How does a small protein cover a patch of oily side chains while also satisfying the charged residues around it? That is the problem posed by this site on an AMP-binding enzyme C-terminal domain-containing protein from Micrurus, approached here with an 85-residue minibinder. All structures are modelled, so every effect on binding is a prediction rather than a measurement.

The target: MDLFMFQNKHEAVAESAVIGYPHKIKGEGAYAFIVLKKGFKLSQENLASELQSLVSKEIAKYAAPDHVQVARHLPKTRSGKIMRRVLKNIVENKADELGDLTTLDDHDTVKEIIEGHKKLLQKDQSQ

The starting binder: SDEIEFLLKAFKRLKKRYDEAKKRGDVVAAVIVYLALRILAFPIRKAYKKESGEEEDEDEEDDFDFSSNEDVEKFVEEVMKIYNQ

Predicted structure:
Amino acid sequence: MDLFMFQNKHEAVAESAVIGYPHKIKGEGAYAFIVLKKGFKLSQENLASELQSLVSKEIAKYAAPDHVQVARHLPKTRSGKIMRRVLKNIVENKADELGDLTTLDDHDTVKEIIEGHKKLLQKDQSQ
Amino acid sequence: SDEIEFLLKAFKRLKKRYDEAKKRGDVVAAVIVYLALRILAFPIRKAYKKESGEEEDEDEEDDFDFSSNEDVEKFVEEVMKIYNQ
Repeated sequence: MDLFMFQNKHEAVAESAVIGYPHKIKGEGAYAFIVLKKGFKLSQENLASELQSLVSKEIAKYAAPDHVQVARHLPKTRSGKIMRRVLKNIVENKADELGDLTTLDDHDTVKEIIEGHKKLLQKDQSQ
Repeated sequence: SDEIEFLLKAFKRLKKRYDEAKKRGDVVAAVIVYLALRILAFPIRKAYKKESGEEEDEDEEDDFDFSSNEDVEKFVEEVMKIYNQ
């Protein structure tokens, strides 16, 4: 079995993380981060809309993610685990509480995710 | 509980929909349904931990959100074996 055939069994998603956070109305909200494999083109807005619709219809409105962010990379430990606590702090608007991240290899990644989160919040506040 | 049985049935429907999208080569549909399965696993784990009496901790939440379809499927299959859904 060659690596090319094994890789063709994978989805267009290179990495993903679903972060739970406290929510004023639902009790607990969900926020999805997605990294697409090279060669796949899915707009963030379309992906979010279709995912929210599918989850609302097939599961329940409360389970639908409030936000979906397509990122270039997700922050990882040196062992390669996704740093879910960093993501959770960002989605809870606690980016100032991340502490000393200047020694992490993923500093630019964290900045990009923070900016993506801010843009998503600006769109939601347009009600 | 009624909630976990409902969620497991929803997982079965979405898993079938995912497998069908993969077979027909519909990458966009497969991505959407794959992500829905990842989202659904979150409330399933929460409901399962309540019924099992296990305490939730931050490290276990980090481990729950697996990086591959196989990890999520293994977890849900284990839960389904317990509830025979």

Each design is made from the template, the best binder so far. Changed residues always belong to the binder, and the partners they touch belong to the target.

The starting binder's Val31 rests against target Val13 and Leu42, Val33 meets Leu54, Lys46 pairs with Glu28, and Glu3 grazes Tyr62. Is predicted binding enhanced by E3Y/V31A/V33S/K46R? No, it is essentially unaltered, and the template stays. Arg46 keeps the salt bridge, while Ala31 and Ser33 make only faint contact, suggesting that these two helix 2 positions tolerate smaller side chains.

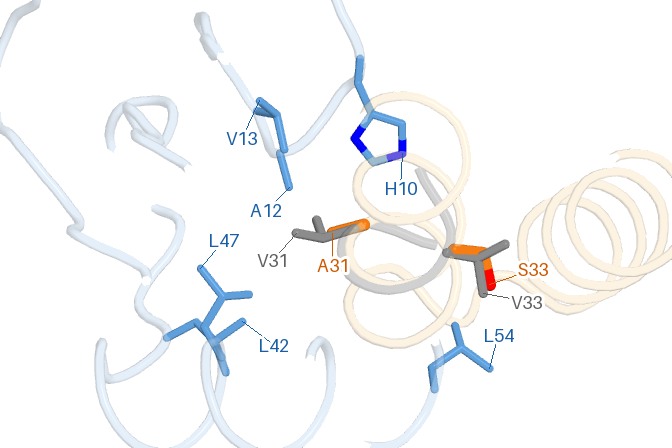
V31A/V33S near target Val13, Leu42 and Leu54, with old side chains gray, new ones orange and target residues blue. Only one of the repeated predictions is pictured each time, with dashes for its possible hydrogen bonds; only those that persist from model to model count as bonds in the text.

In helix 1, Leu14 lies against target Leu54, Glu58 and Ile59; further along, Val28 brushes Leu42 and Asp62 pairs with Arg84. Does L14Q/V28A/D62E leave predicted binding better or worse? Worse. Gln14 hardly reaches the target, the Arg84 salt bridge goes, and binder Val33 and Ala36 lose Leu54. Polar glutamine is probably a poor cover for this oily surface.

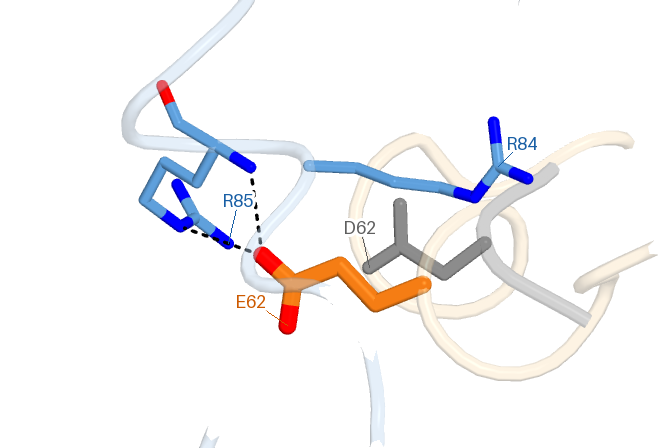
D62E beside target Arg84 and Arg85.

Binder Glu3 grazes Tyr62, Phe42 skims Gly20 and Glu28, and Lys46 forms a salt bridge with Glu28. Is the binder worse after E3Q/F42G/K46G? No, it is predicted to bind about the same, so the template stays. None of the new residues holds a steady contact, which suggests that the old ones contribute little in this pose.

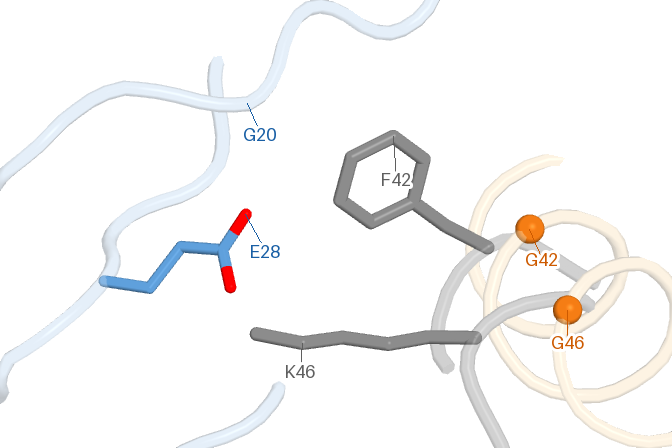
F42G/K46G near target Gly20 and Glu28.

In helix 2, Leu35 nestles against target Ile34, Leu47 and Leu51, Ile39 against Val18, Leu51, Val55 and Pro65, and Val31 against Val13 and Leu42. Binder Leu7 brushes Ile59 and Tyr62. Does L7I/V31I/L35Q/I39F enhance modelled binding? No, it diminishes it. The pose shifts, Gln35 lacks the Leu47 contact, and Phe39 reaches Ala30 and Ala32 but leaves Val55. An amide among hydrocarbons may be costly, as may the bulky ring.

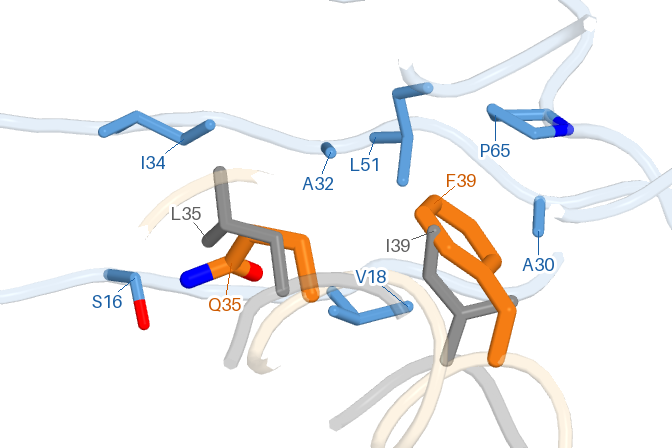
L35Q/I39F among target Val18, Ala30, Ile34 and Leu51.

Binder Arg17 pairs with target Glu58, while in the loop Asp62 pairs with Arg84 and Asp63 grazes Lys81. Is predicted binding better or worse with R17K/D62E/D63E? Neither; it looks about equal, and the template stays. Both salt bridges vanish in a shifted pose, but Lys17 still leans on Glu58 and binder Ser67 finds Ile82, perhaps compensating.

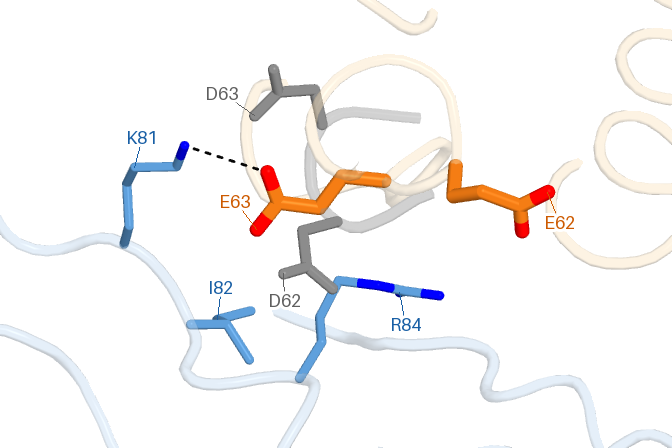
D62E/D63E near target Lys81, Ile82 and Arg84, with the old binder laid onto the new pose.

Binder Lys22 brushes Glu11, Ile32 contacts Leu47, Glu50, Leu51 and Leu54, Arg38 hydrogen-bonds to Ser16, and Glu61 sits near Glu28. Does K22M/I32T/R38N/E61I make a worse binder? No, it is predicted to bind better, and it becomes the template. In a shifted pose, Met22 meets Asn8 and Lys9, Thr32 keeps all its partners except Leu47, and Asn38 gives up the hydrogen bonds. Ile61 removes a likely repulsion from Glu28, though no single change can be credited.

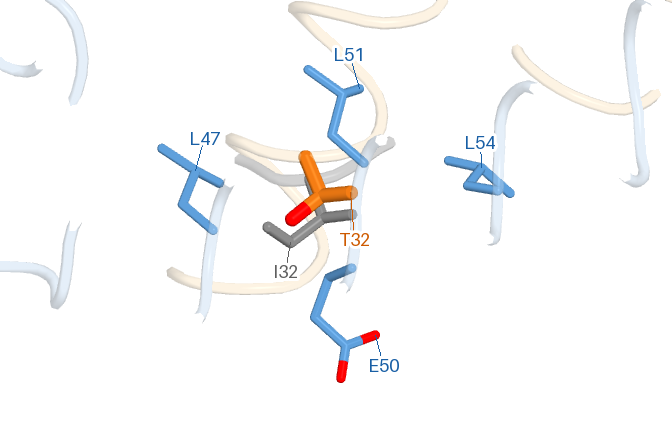
I32T against target Leu47, Glu50, Leu51 and Leu54.

The template's Met22 touches Asn8 and Lys9, Leu35 meets Ile34, Leu47 and Leu51, Ala36 faces Leu54, and Glu60 skims Lys81. Is computed binding enhanced by M22K/L35V/A36L/E60D? No, it is greatly diminished. The binder cannot be placed reliably, so there are no new contacts to interpret. Valine might underfill the space at position 35, while leucine might crowd position 36.

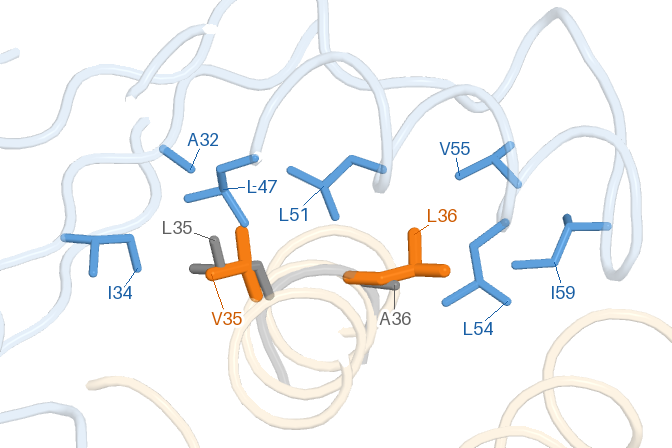
L35V/A36L with target Ile34, Leu47, Leu51 and Leu54.

Along helix 2, Ile39 contacts target Val18, Leu51, Val55 and Pro65, Leu40 meets Ile59, and Pro43 grazes His23. Does I39V/L40A/P43E leave predicted binding better or worse? Far better, and this becomes the template. The binder resettles, with Val39 against Val55, Ala63 and Pro65, and Glu43 against Ala63. Binder Val31, Tyr34 and Phe42 gain Leu36, Ser16 and Val18, respectively. Smaller side chains may let the helix seat more closely, and replacing proline may regularize its backbone; the effects are not separated.

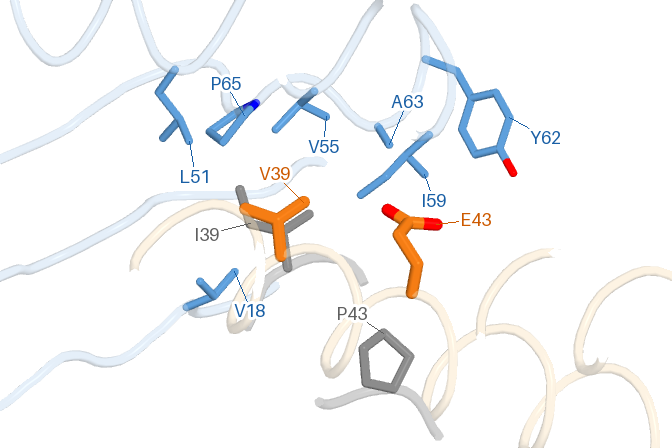
I39V/P43E near target Val55, Ala63 and Pro65.

Now binder Tyr18 brushes Glu11, Leu35 holds Ile34, Leu47 and Leu51, Glu43 touches Ala63, and Asp59 pairs with Arg85. Is the binder worse after Y18N/L35H/E43F/D59E? Yes, it is predicted to bind far worse. The pose moves, His35 trades Leu47 for Val13 and a hydrogen bond to Ser16, Phe43 spreads onto Ala30 and Tyr62, and the Arg85 bridge breaks. The new bond may not repay the cost of burying a polar ring.

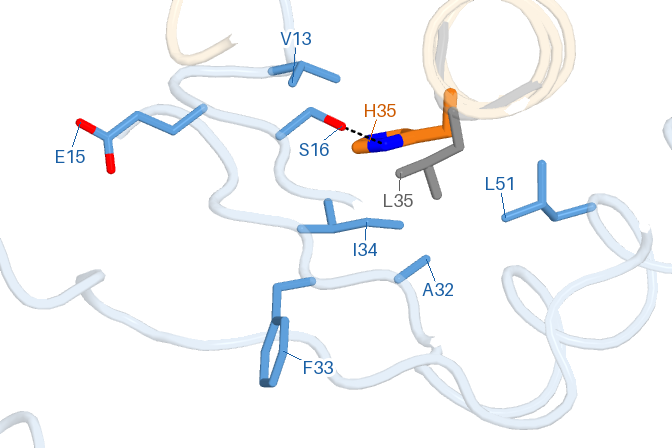
L35H among target Val13, Ser16, Ile34 and Leu51.

Binder Arg17 engages target Leu54 and Glu58, Tyr34 covers Val13 and Ser16, and Asp59 pairs with Arg85. Does R17I/Y34A/D59E enhance expected binding? No, it diminishes it. Ile17 touches Glu58 without a charge to offer, Ala34 loses contact, and Glu59 makes a backbone hydrogen bond to Lys81 instead of its bridge. Lost charge pairing and lost aromatic packing are both plausible causes.

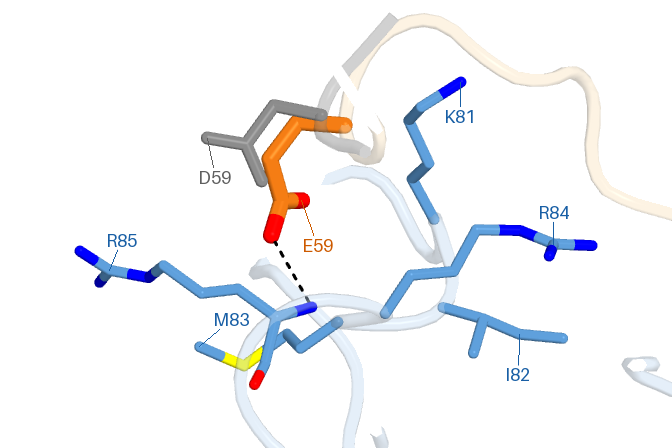
D59E near target Lys81 and Arg85.

Binder Ala10 skims target Glu58 and Ile59, and Leu14 presses on both and on Leu54. Asn38 grazes Ser16 and Val18, while Asp63 bonds to Ile82 and Arg84. Is modelled binding better or worse with A10G/L14F/N38S/D63N? Far worse. Phe14 adds Val55, but binder Thr32 and Val33 lose Leu54, and Asn63 lets go. The ring may wedge helix 2 away, while glycine may loosen helix 1.

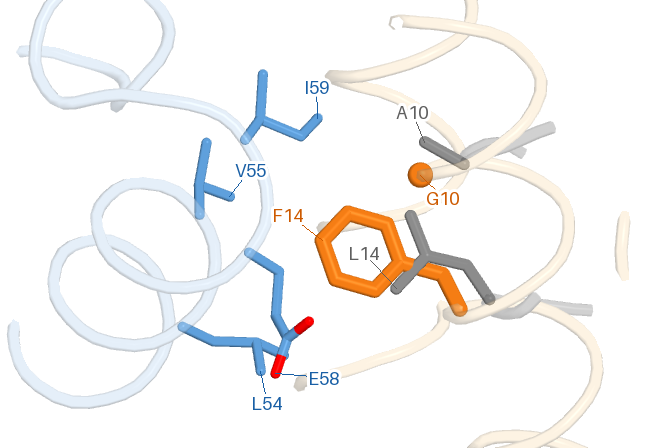
A10G/L14F beside target Leu54, Val55, Glu58 and Ile59.

Binder Leu7 brushes Ile59, Leu35 sits against Ile34, Leu47 and Leu51, Glu43 meets Ala63, and Ile61 holds Lys81 and Arg84. Does L7S/L35Y/E43Q/I61A make a worse binder? Yes, a far worse one by prediction. Tyr35 reaches Val18 and Ala32 but leaves Leu47 as the pose shifts, Gln43 loosens, and Ala61 detaches. Tyrosine may be too large and polar for leucine's place.

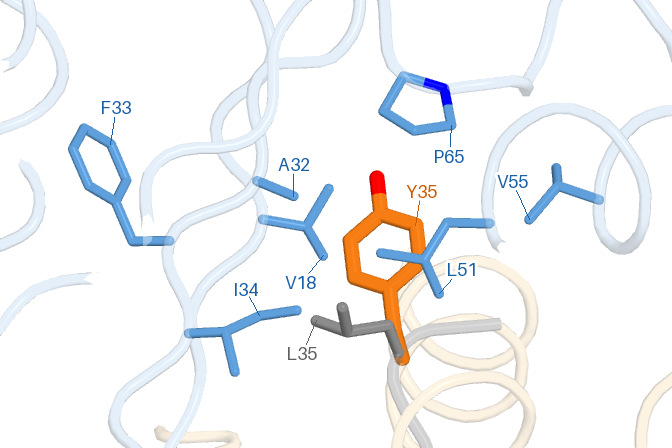
L35Y among target Val18, Ala32, Ile34 and Leu51.

Binder Arg13 grips both the side chain and backbone of target Glu58, Glu43 touches Ala63, and Arg45 lies near Arg84. Is predicted binding enhanced by R13E/E43N/R45V? No, it is diminished. Glu13 and Val45 have no lasting contacts, and Asn43 only brushes Tyr62 and Ala63. Reversing the charge facing Glu58 probably outweighs any relief from removing an arginine beside Arg84.

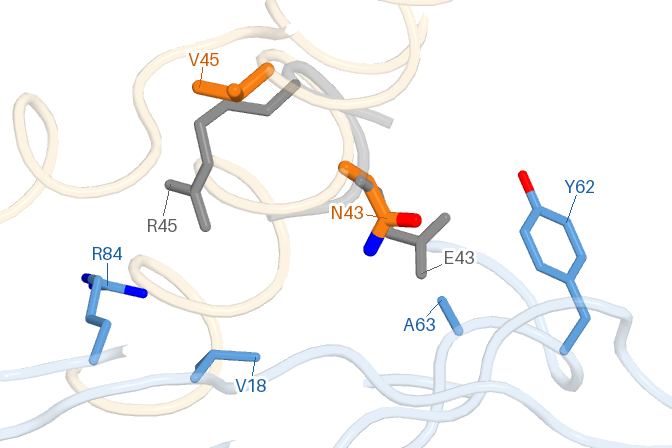
E43N/R45V near target Tyr62, Ala63 and Arg84.

Binder Leu7 grazes Ile59, Leu35 contacts Ile34, Leu47 and Leu51, Arg45 neighbors Arg84, and Lys46 bonds to the backbone of Glu28. Does L7Y/L35H/R45L/K46H leave computed binding better or worse? Far worse. Tyr7 gains a hydrogen bond to Tyr62, but His46 scarcely reaches Glu28, and His35 again bonds to Ser16 while losing Leu47. The repetition strengthens the suspicion that histidine suits position 35 poorly.

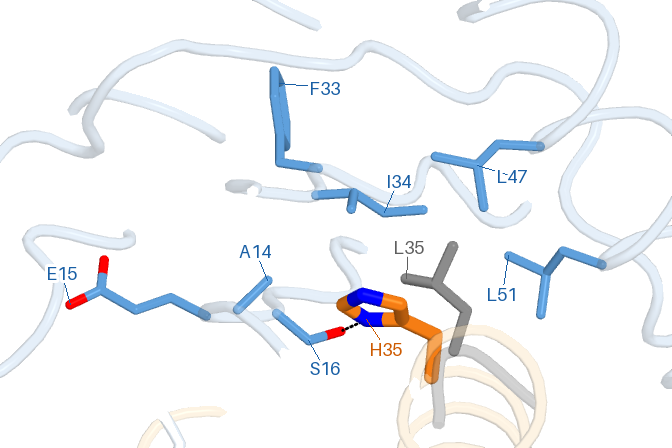
L35H with target Ser16, Ile34, Leu47 and Leu51.

Binder Glu3 skims Tyr62, Arg13 grips target Glu58, Val33 meets Leu54, and Glu43 meets Ala63. Is the binder worse after E3L/R13K/V33F/E43I? No, it is expected to bind about the same, and the template stays. Lys13 preserves the salt bridge, and Phe33 and Ile43 keep their partners, although binder Leu14 loses some packing. Position 43 apparently does not need a negative charge.

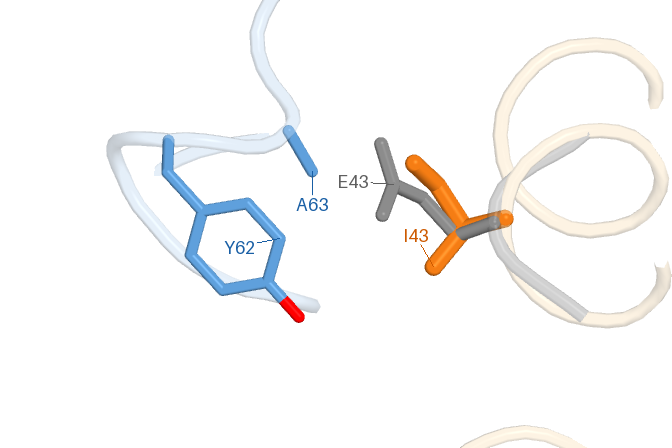
E43I beside target Tyr62 and Ala63.

Binder Tyr18 brushes Glu11 and Met22 rests on His10. In the loop, the binder's own Glu58 touches Arg84 and pairs with Lys88, while Asp65 lies near Glu11. Does Y18H/M22Q/E58W/D65N enhance modelled binding? No, it diminishes it. His18 picks up His10, but Gln22 makes only glancing contacts, Trp58 holds none, and binder Asp59 loses Arg85. A less acidic loop probably suits this basic stretch less well.

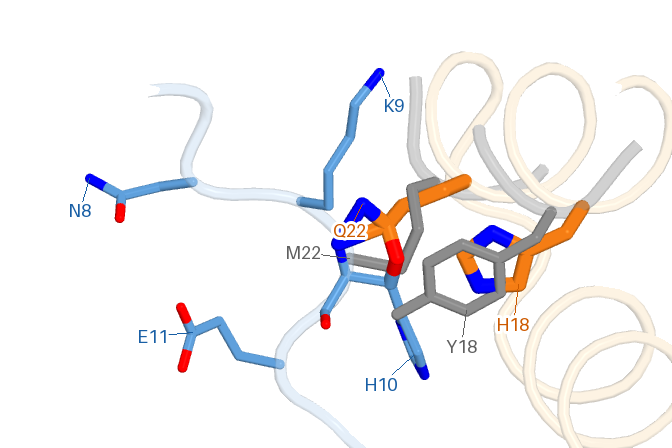
Y18H/M22Q near target Asn8, Lys9, His10 and Glu11.

Binder Ala10 grazes target Glu58 and Ile59, Arg17 engages Leu54 and Glu58, and Tyr34 covers Val13 and Ser16. Is predicted binding better or worse with A10L/R17Y/Y34R? Far worse. Leu10 finds Tyr62, Tyr17 meets Leu54 and Ile59, and Arg34 pairs with Glu11, but the pose shifts and both salt bridges to target Glu58 disappear. Added bulk may push helix 1 out of register.

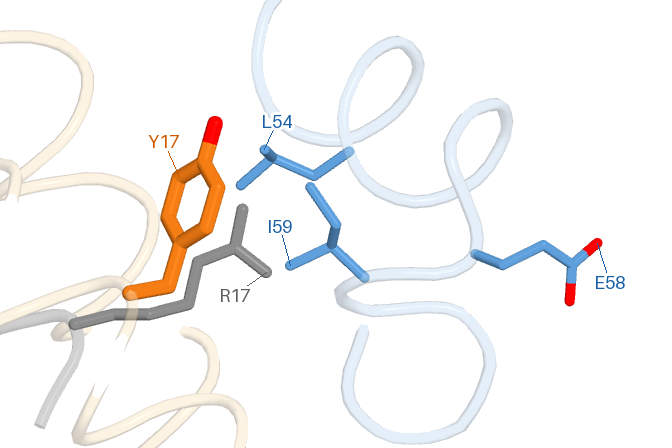
R17Y beside target Leu54, Glu58 and Ile59.

The best design overall combines K22M/I32T/R38N/E61I with I39V/L40A/P43E. It has a confidently modelled interface and is predicted to bind far better than the start.

Its sequence: SDEIEFLLKAFKRLKKRYDEAMKRGDVVAAVTVYLALNVAAFEIRKAYKKESGEEEDEDEIDDFDFSSNEDVEKFVEEVMKIYNQ

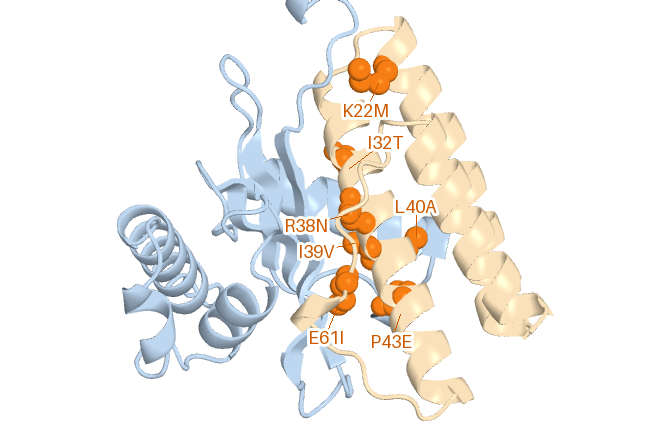
The final complex, with the target pale blue, the binder pale orange and side chains that differ from the start as orange spheres.

Because changes always come in groups, the preferences of single positions remain inferences. The predictions favor a helix 2 that fits the hydrophobic patch closely, centered on binder Leu35 against target Ile34, Leu47 and Leu51. Every design replacing that leucine, whether with a smaller, polar or aromatic residue, fares worse. Around it they favor compact Thr32, Ala36, Val39 and Ala40, aromatic Tyr34 over target Val13 and Ser16, and a residue such as glutamate or isoleucine, in place of Pro43, that reaches target Ala63. Binder position 33 is more forgiving.

On helix 1, the predictions favor Leu14 near target Leu54 and Ile59, flanked by positive charges at 13 and 17 facing target Glu58. In the binder's loop, they favor acidic residues at 58, 59 and 63, opposite target Lys88, Arg85 and Arg84. They argue against stripping away those charges, crowding helix 1 with rings at 14 or 17, or trading snug hydrophobic packing at 35 for a hydrogen bond.